Substitutions in a minibinder against a bacterial HEPN domain-containing protein

The binder covers a surface of a bacterial HEPN domain-containing protein where one helix ends, turns through a short loop and leads into the next. Leucine, cysteine and phenylalanine side chains form a nonpolar patch there, bordered by glutamates and arginines. All structures and binding outcomes are computational estimates, with outcomes drawn from scores of predicted interfaces, and none has been measured.

Target sequence: MKAEIRTLIAYRLERANEALAEANLLLECGFANTAVSRLYYSCFYAVSALLLAKGFSSAKHSGIRSLFHQHFVKTGVIKANSGRLYDRFFDNRQRGDYQDLVRFDPNDVLAWHIEAKQFVETIETLVQEELKRPE

Starting binder, 68 residues: SSAEEELREFLRPFGRRAFRLIRRFAGIREIEALVRILKGKSPEEARRLLKRLIKFFERVAEEEEEEQ

Structure prediction before any mutation:
Amino acid sequence: MKAEIRTLIAYRLERANEALAEANLLLECGFANTAVSRLYYSCFYAVSALLLAKGFSSAKHSGIRSLFHQHFVKTGVIKANSGRLYDRFFDNRQRGDYQDLVRFDPNDVLAWHIEAKQFVETIETLVQEELKRPE
Amino acid sequence: SSAEEELREFLRPFGRRAFRLIRRFAGIREIEALVRILKGKSPEEARRLLKRLIKFFERVAEEEEEEQ
Repeated sequence: MKAEIRTLIAYRLERANEALAEANLLLECGFANTAVSRLYYSCFYAVSALLLAKGFSSAKHSGIRSLFHQHFVKTGVIKANSGRLYDRFFDNRQRGDYQDLVRFDPNDVLAWHIEAKQFVETIETLVQEELKRPE
Repeated sequence: SSAEEELREFLRPFGRRAFRLIRRFAGIREIEALVRILKGKSPEEARRLLKRLIKFFERVAEEEEEEQ
């Protein structure tokens, strides 16, 4: 694997963890809807890193979601419940972009933060396993 | 509004653009909640929180420009 690709993978995992920390800041400041968006981005950055480690990428959020399901969820590498979790964040992030129409309960968002953190950790483990593989 | 005036006062050390930046992304409900939270903190804690929040919204504004 080229050093540039390995660096990009590491950067995306870093962004995933930064987005989790940003969600905590936003909850502390009373920005629950914005926090939901950052929870999605945390999962998105982690999945993007995993797909890149396997040689896949997409410029579209929907493309990343489709590749994730095709190569990891439908294959059983990642449990179906984790695929549904990603889809829930994907859908909730779109709803949160319309703040006048949708209001998220801060207590729900705190619980979702726990789930997003666990999801990112699962993805990180898979990325590290992939990076250890011989070419 | 009163909450907006209070937030402007909290933001004075950060310059005039800080309020406009936060207002791009926050409605009146978020501003009211933020003001309540800031009032419960020491001046130093409030300043640190606002510095982090401004930095975050600067990043979001950059992300939005890249998507266009």

Initially, binder Glu30, Leu34 and Ile37 in helix 3 and Leu49, Leu53 and Phe57 in helix 4 gather around target Cys29 and Phe31. Helix 4 continues past target Leu25 and Leu26 toward Arg15. Each design is made from, and compared with, the best sequence so far, called the template.

The first design, E30M/L34R in helix 3, is far inferior by the score. In the template, both positions touch target Phe31, and Leu34 also meets target Cys29. The variant has no reliable bound model. Burying a charge against the nonpolar patch is a plausible cause, although the two substitutions cannot be separated.

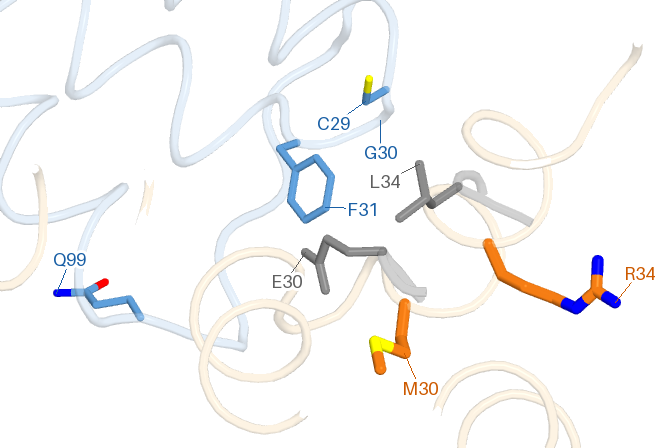
E30M/L34R near target Cys29, Gly30 and Phe31, with old side chains in gray, new ones in orange and target residues in blue. Dashes in these pictures mark polar contacts in a single prediction; the text follows the consensus of the predictions, so the two can differ.

K41R/R52I is expected to reduce affinity greatly. Binder Lys41, in a loop, forms a salt bridge with target Glu28, while Arg52 in helix 4 lies against target Leu25. The new side chains cannot be placed with confidence. Position 41 keeps its charge, whereas position 52 loses both charge and reach, but either change could contribute.

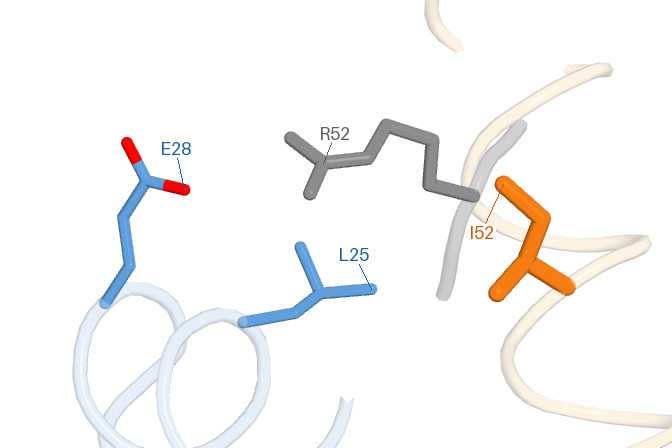
R52I beside target Leu25 and Glu28.

With E30N/F56Y, the design is superior by the score and becomes the template. In helix 3, Asn30 retains the contact with target Phe31. In helix 4, Tyr56 stays against target Glu22 and Leu26 but lacks the phenylalanine's contacts with Thr34 and Arg38. Binder Ala33 now reaches target Gly30, and binder Glu63 loses its salt bridge to target Arg38. Removing a charge beside a nonpolar ring may help, as may a hydroxyl at the polar edge of the patch, but neither substitution is tested alone.

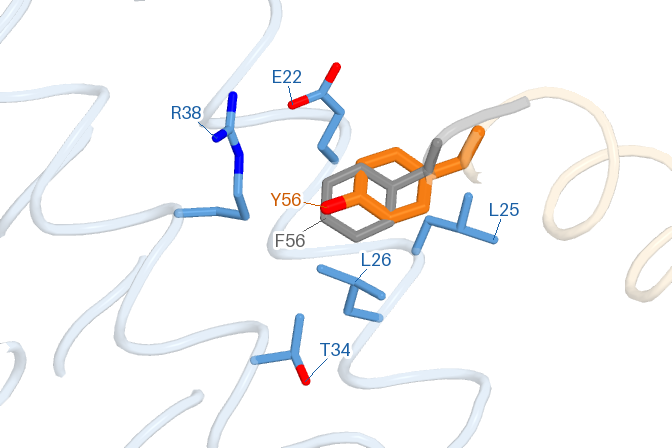
F56Y among target Glu22, Leu25, Leu26, Thr34 and Arg38.

The charge reversal E63R in helix 4 is expected to enhance affinity, and it joins E30N/F56Y in the template. The glutamate pairs with target Arg15, whereas the arginine pairs with target Glu22 despite lying near the positive Arg15 and Arg38. This mixed surface also includes target Glu18, so attraction to its acidic groups may outweigh repulsion from its basic ones.

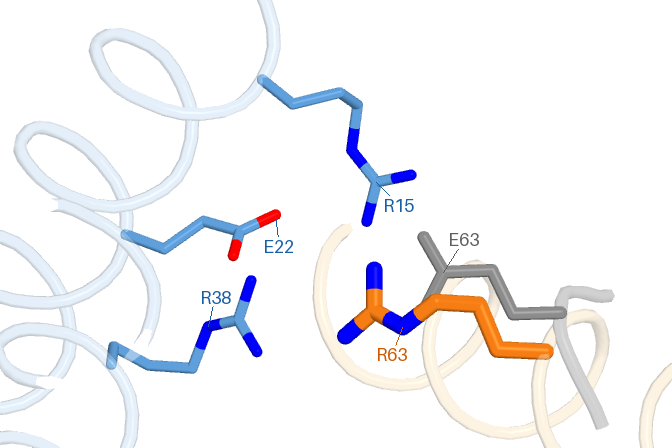
E63R with target Arg15, Glu22 and Arg38.

R29Y/L53Y gives a design much inferior by the score. In the template, Arg29 in helix 3 sits near the like charge of target Arg103, and Leu53 in helix 4 rests on target Cys29 and Phe31. No dependable complex is predicted for the variant. A large ring with a polar tip may fit poorly in the space that the leucine occupies.

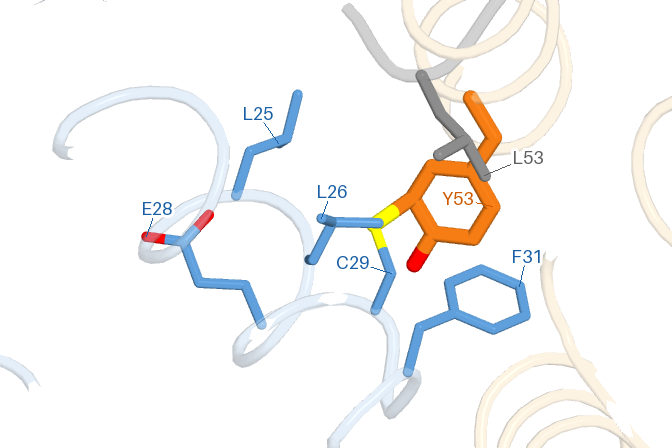
L53Y near target Leu25, Leu26, Cys29 and Phe31.

For L53F alone, a large reduction in affinity is expected. The phenylalanine keeps the leucine's contacts with target Cys29 and Phe31 and extends to Leu25 and Leu26, but binder Leu34 loses touch with target Phe31. The added bulk probably disturbs the joint packing of the two binder helices. A side chain can thus touch more of the target while making the overall fit worse.

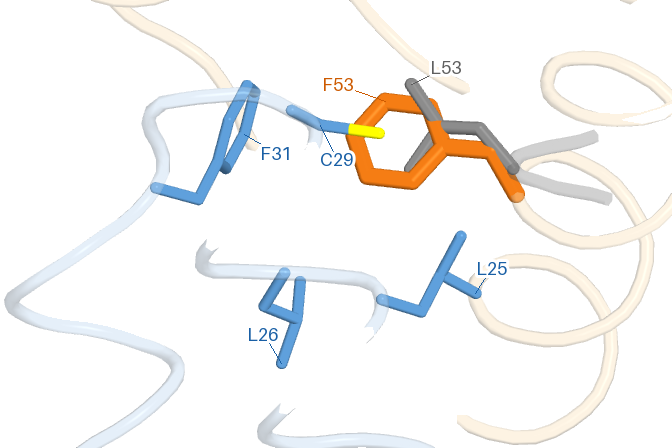
L53F against target Leu25, Leu26, Cys29 and Phe31.

The helix 4 pair L49Y/R52A is far inferior by the score. Template Leu49 contacts target Glu28 and Cys29, and Arg52 both covers target Leu25 and, in the current template, forms a salt bridge with Glu28. The variant's placement is uncertain. Alanine cannot supply that bridge, and tyrosine may crowd the end of the target helix, but their separate effects are unknown.

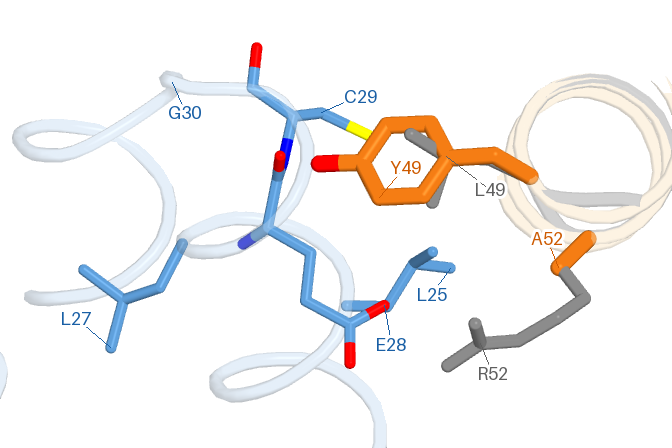
L49Y/R52A, overlaid on the template's pose, near target Leu25, Glu28 and Cys29.

Introducing I37H/R59H is expected to reduce affinity sharply. In helix 3, His37 keeps the isoleucine's contact with target Cys29, adds Gly30 and hydrogen-bonds to the backbone of Glu28. In helix 4, Arg59 bridges target Glu18 and Glu22 while lying near Arg15, whereas His59 makes no consistent contact. Binder Glu67 gains a salt bridge to target Arg15 and a hydrogen bond to target Tyr45. These gains apparently fail to offset the lost bridges, the more polar residue at position 37, or both.

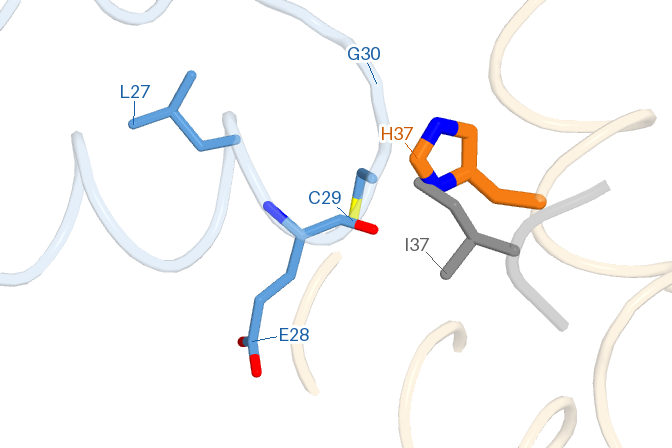
I37H beside target Leu27, Glu28, Cys29 and Gly30.

Shortening one helix 3 side chain with L34A makes the design far inferior by the score. Leucine spans target Cys29 and Phe31, but alanine reaches only Phe31. Elsewhere, binder Tyr56 picks up target Thr34 and Arg38, and binder Glu66 pairs with target Arg15. The result suggests that such peripheral contacts cannot replace close nonpolar packing at the centre of the site.

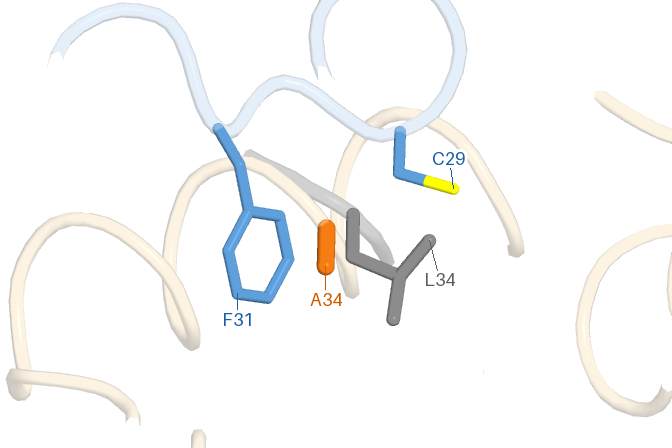
L34A facing target Cys29 and Phe31.

R29K/L53Q is expected to reduce affinity by a wide margin. Lysine preserves the positive charge that the template holds near target Arg103, while glutamine puts a polar amide where leucine meets target Cys29 and Phe31. The prediction settles on no trustworthy arrangement. Burying an amide without hydrogen-bond partners would be costly, although a contribution from R29K cannot be excluded.

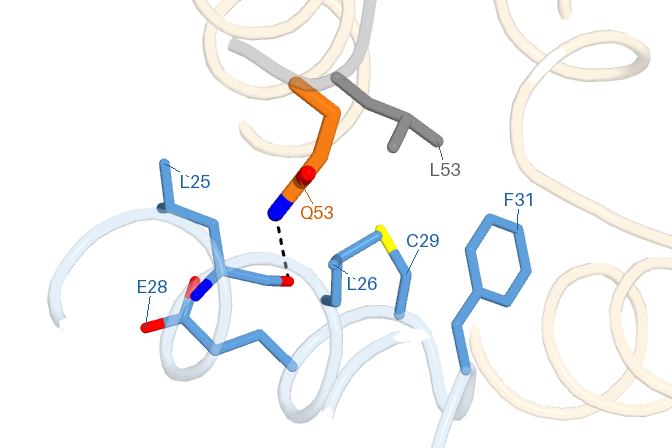
L53Q near target Leu25, Leu26, Cys29 and Phe31.

By the score, the adjacent substitutions R52M/L53F are much inferior. The template's contacts here run from Arg52 to target Leu25 and Glu28, and from Leu53 to target Cys29 and Phe31; those of the variant cannot be assigned reliably. Methionine removes the charge needed for the salt bridge. Since L53F is already strongly unfavourable alone, this design shows only that R52M does not rescue it.

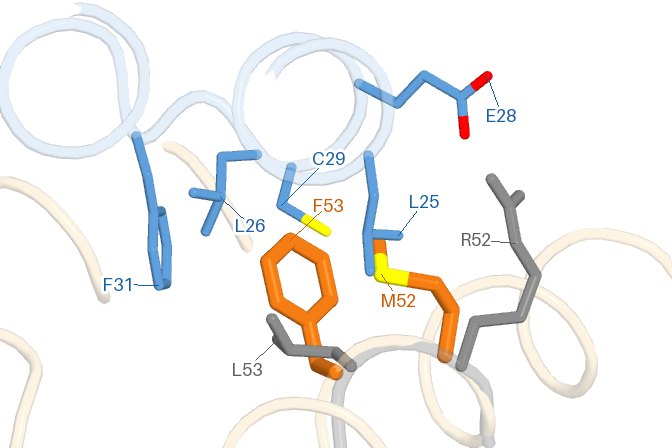
R52M/L53F, superimposed on the template's pose, with target Leu25, Glu28, Cys29 and Phe31.

A large reduction in affinity is expected from L53Y/R59N. Tyrosine replaces the leucine on target Cys29 and Phe31, and a short, neutral asparagine replaces the arginine paired with target Glu18 and Glu22. No convincing bound structure emerges. Both the nonpolar fit and the charge pairing of helix 4 may suffer.

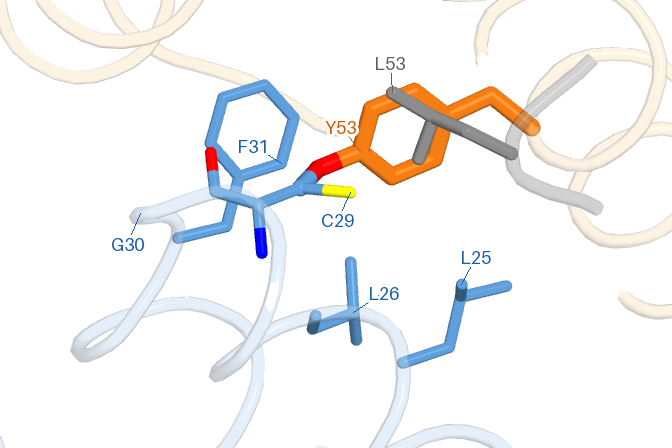
L53Y with target Leu25, Leu26, Cys29, Gly30 and Phe31.

A33E in helix 3 leaves the score essentially unchanged and is not carried forward. Glutamate touches target Gly30, just as alanine does. Tolerance of a longer, charged side chain suggests that this position lies at the rim, where the carboxylate can remain in water.

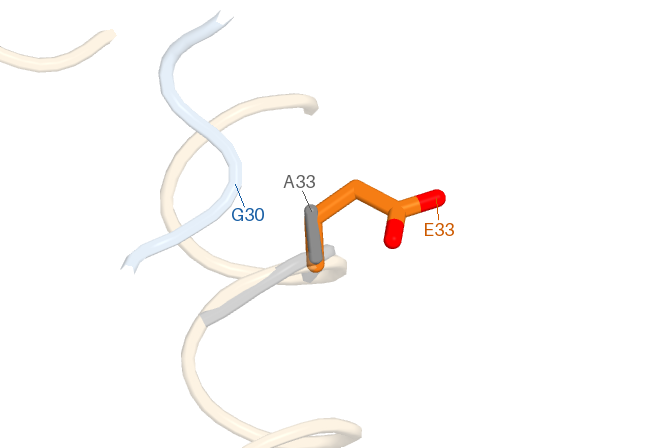
A33E next to target Gly30.

The design carrying I37V/L53D is far inferior by the score. Both original residues contact target Cys29, and Leu53 also contacts target Phe31, but the variant cannot be positioned with any certainty. Valine trims the nonpolar surface of helix 3, while aspartate brings a charge into the middle of the patch. The latter seems the greater chemical penalty, though the pair does not isolate it.

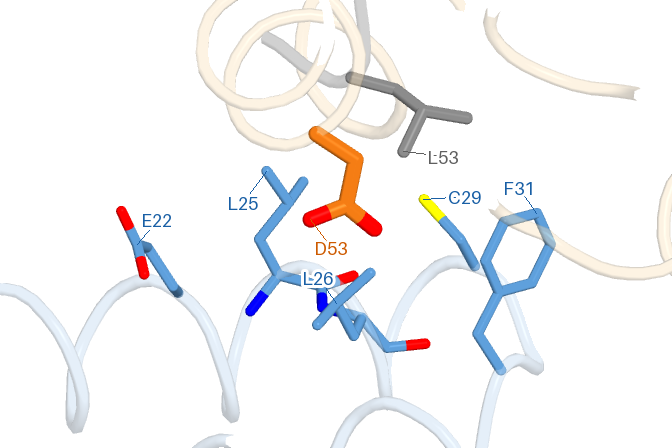
L53D, overlaid on the template's pose, near target Leu25, Leu26, Cys29 and Phe31.

R63K is expected to leave affinity about the same, and the template keeps its arginine. Lysine remains near target Arg15 but has neither the salt bridge to Glu22 nor the close approach to Arg38. That particular bridge therefore appears dispensable. The benefit of E63R may come more generally from replacing a negative charge with a positive one on this part of helix 4.

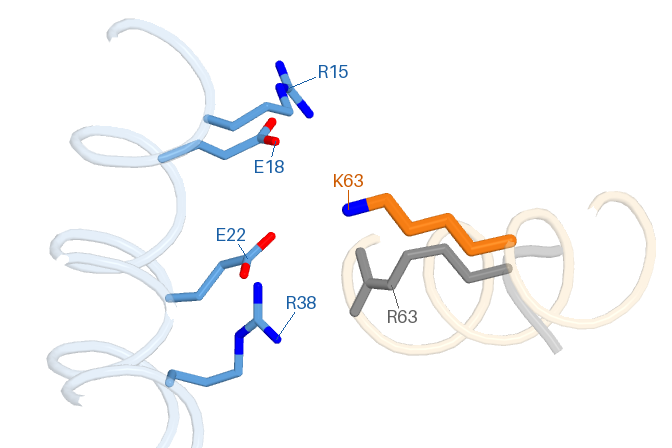
R63K among target Arg15, Glu18, Glu22 and Arg38.

Combining R52I/R63Y is expected to reduce affinity greatly. In the template, Arg52 contacts target Leu25 and pairs with Glu28, and Arg63 pairs with target Glu22. Neither replacement can form a salt bridge, and the modelled complex is unreliable. Losing positive charge at separate points along helix 4 may weaken its match to the target's glutamates.

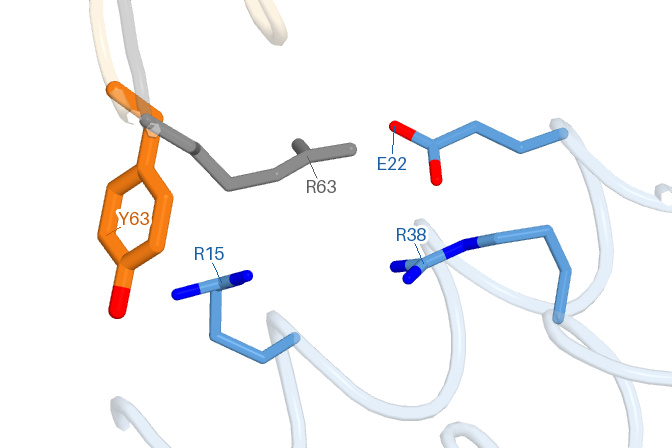
R63Y, superimposed on the template's pose, with target Arg15, Glu22 and Arg38.

On its own, R29Y is comparable to the template by the score and is not retained. Tyrosine lies against target Arg103 and removes the meeting of like charges, with no evident benefit. This tolerance points to L53Y as the likely source of the loss in R29Y/L53Y.

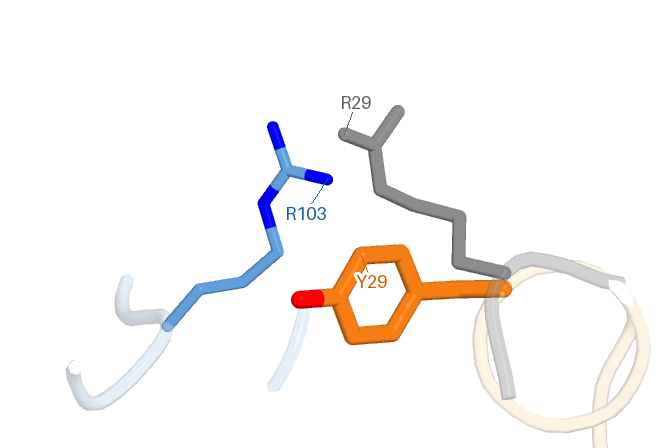
R29Y beside target Arg103.

I37F in helix 3 is much inferior by the score. Phenylalanine keeps the isoleucine's contact with target Cys29 and adds Glu28, but binder Ala33 separates from target Gly30. As with L53F, a larger ring gains local contact while a neighbour loses it, which suggests that it pushes helix 3 away from the target loop.

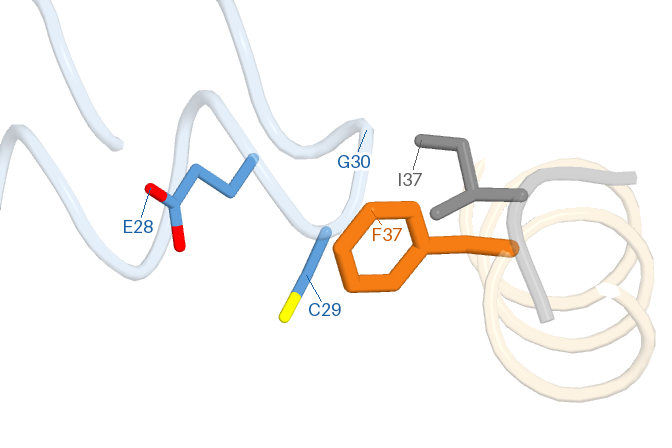
I37F against target Glu28, Cys29 and Gly30.

The best design overall carries E30N/F56Y/E63R and is far superior to the starting binder by the score. Its interface is predicted with confidence.

Final binder sequence: SSAEEELREFLRPFGRRAFRLIRRFAGIRNIEALVRILKGKSPEEARRLLKRLIKYFERVAEREEEEQ

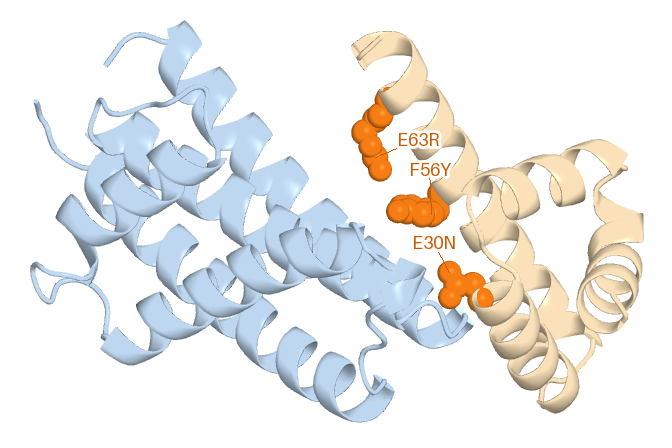
The whole final complex, with the target in pale blue, the binder in pale orange and the side chains of E30N/F56Y/E63R as orange spheres.

Against this target, the predictions favor closely fitting aliphatic side chains around target Cys29 and Phe31. Binder Leu34, Ile37 and Leu53 have the clearest support, since shrinking the first or placing phenylalanine at either of the others is strongly unfavorable. Binder Ala26, Leu49 and Phe57 complete this cluster, though none is tested alone. At its edges, a neutral Asn30 and an aromatic Tyr56 are favored as a pair.

Along helix 4, the predictions favor long, positive side chains facing the target's glutamates: binder Arg52 toward Glu28, Arg59 toward Glu18 and Glu22, and arginine or lysine at position 63. The evidence for positions 52 and 59 comes only from paired substitutions. Binder positions 29 and 33 offer some freedom, accepting tyrosine and glutamate respectively. The changes to avoid are extra bulk, cavities and polar or charged groups in the central aliphatic cluster, and the removal of positive charge from helix 4.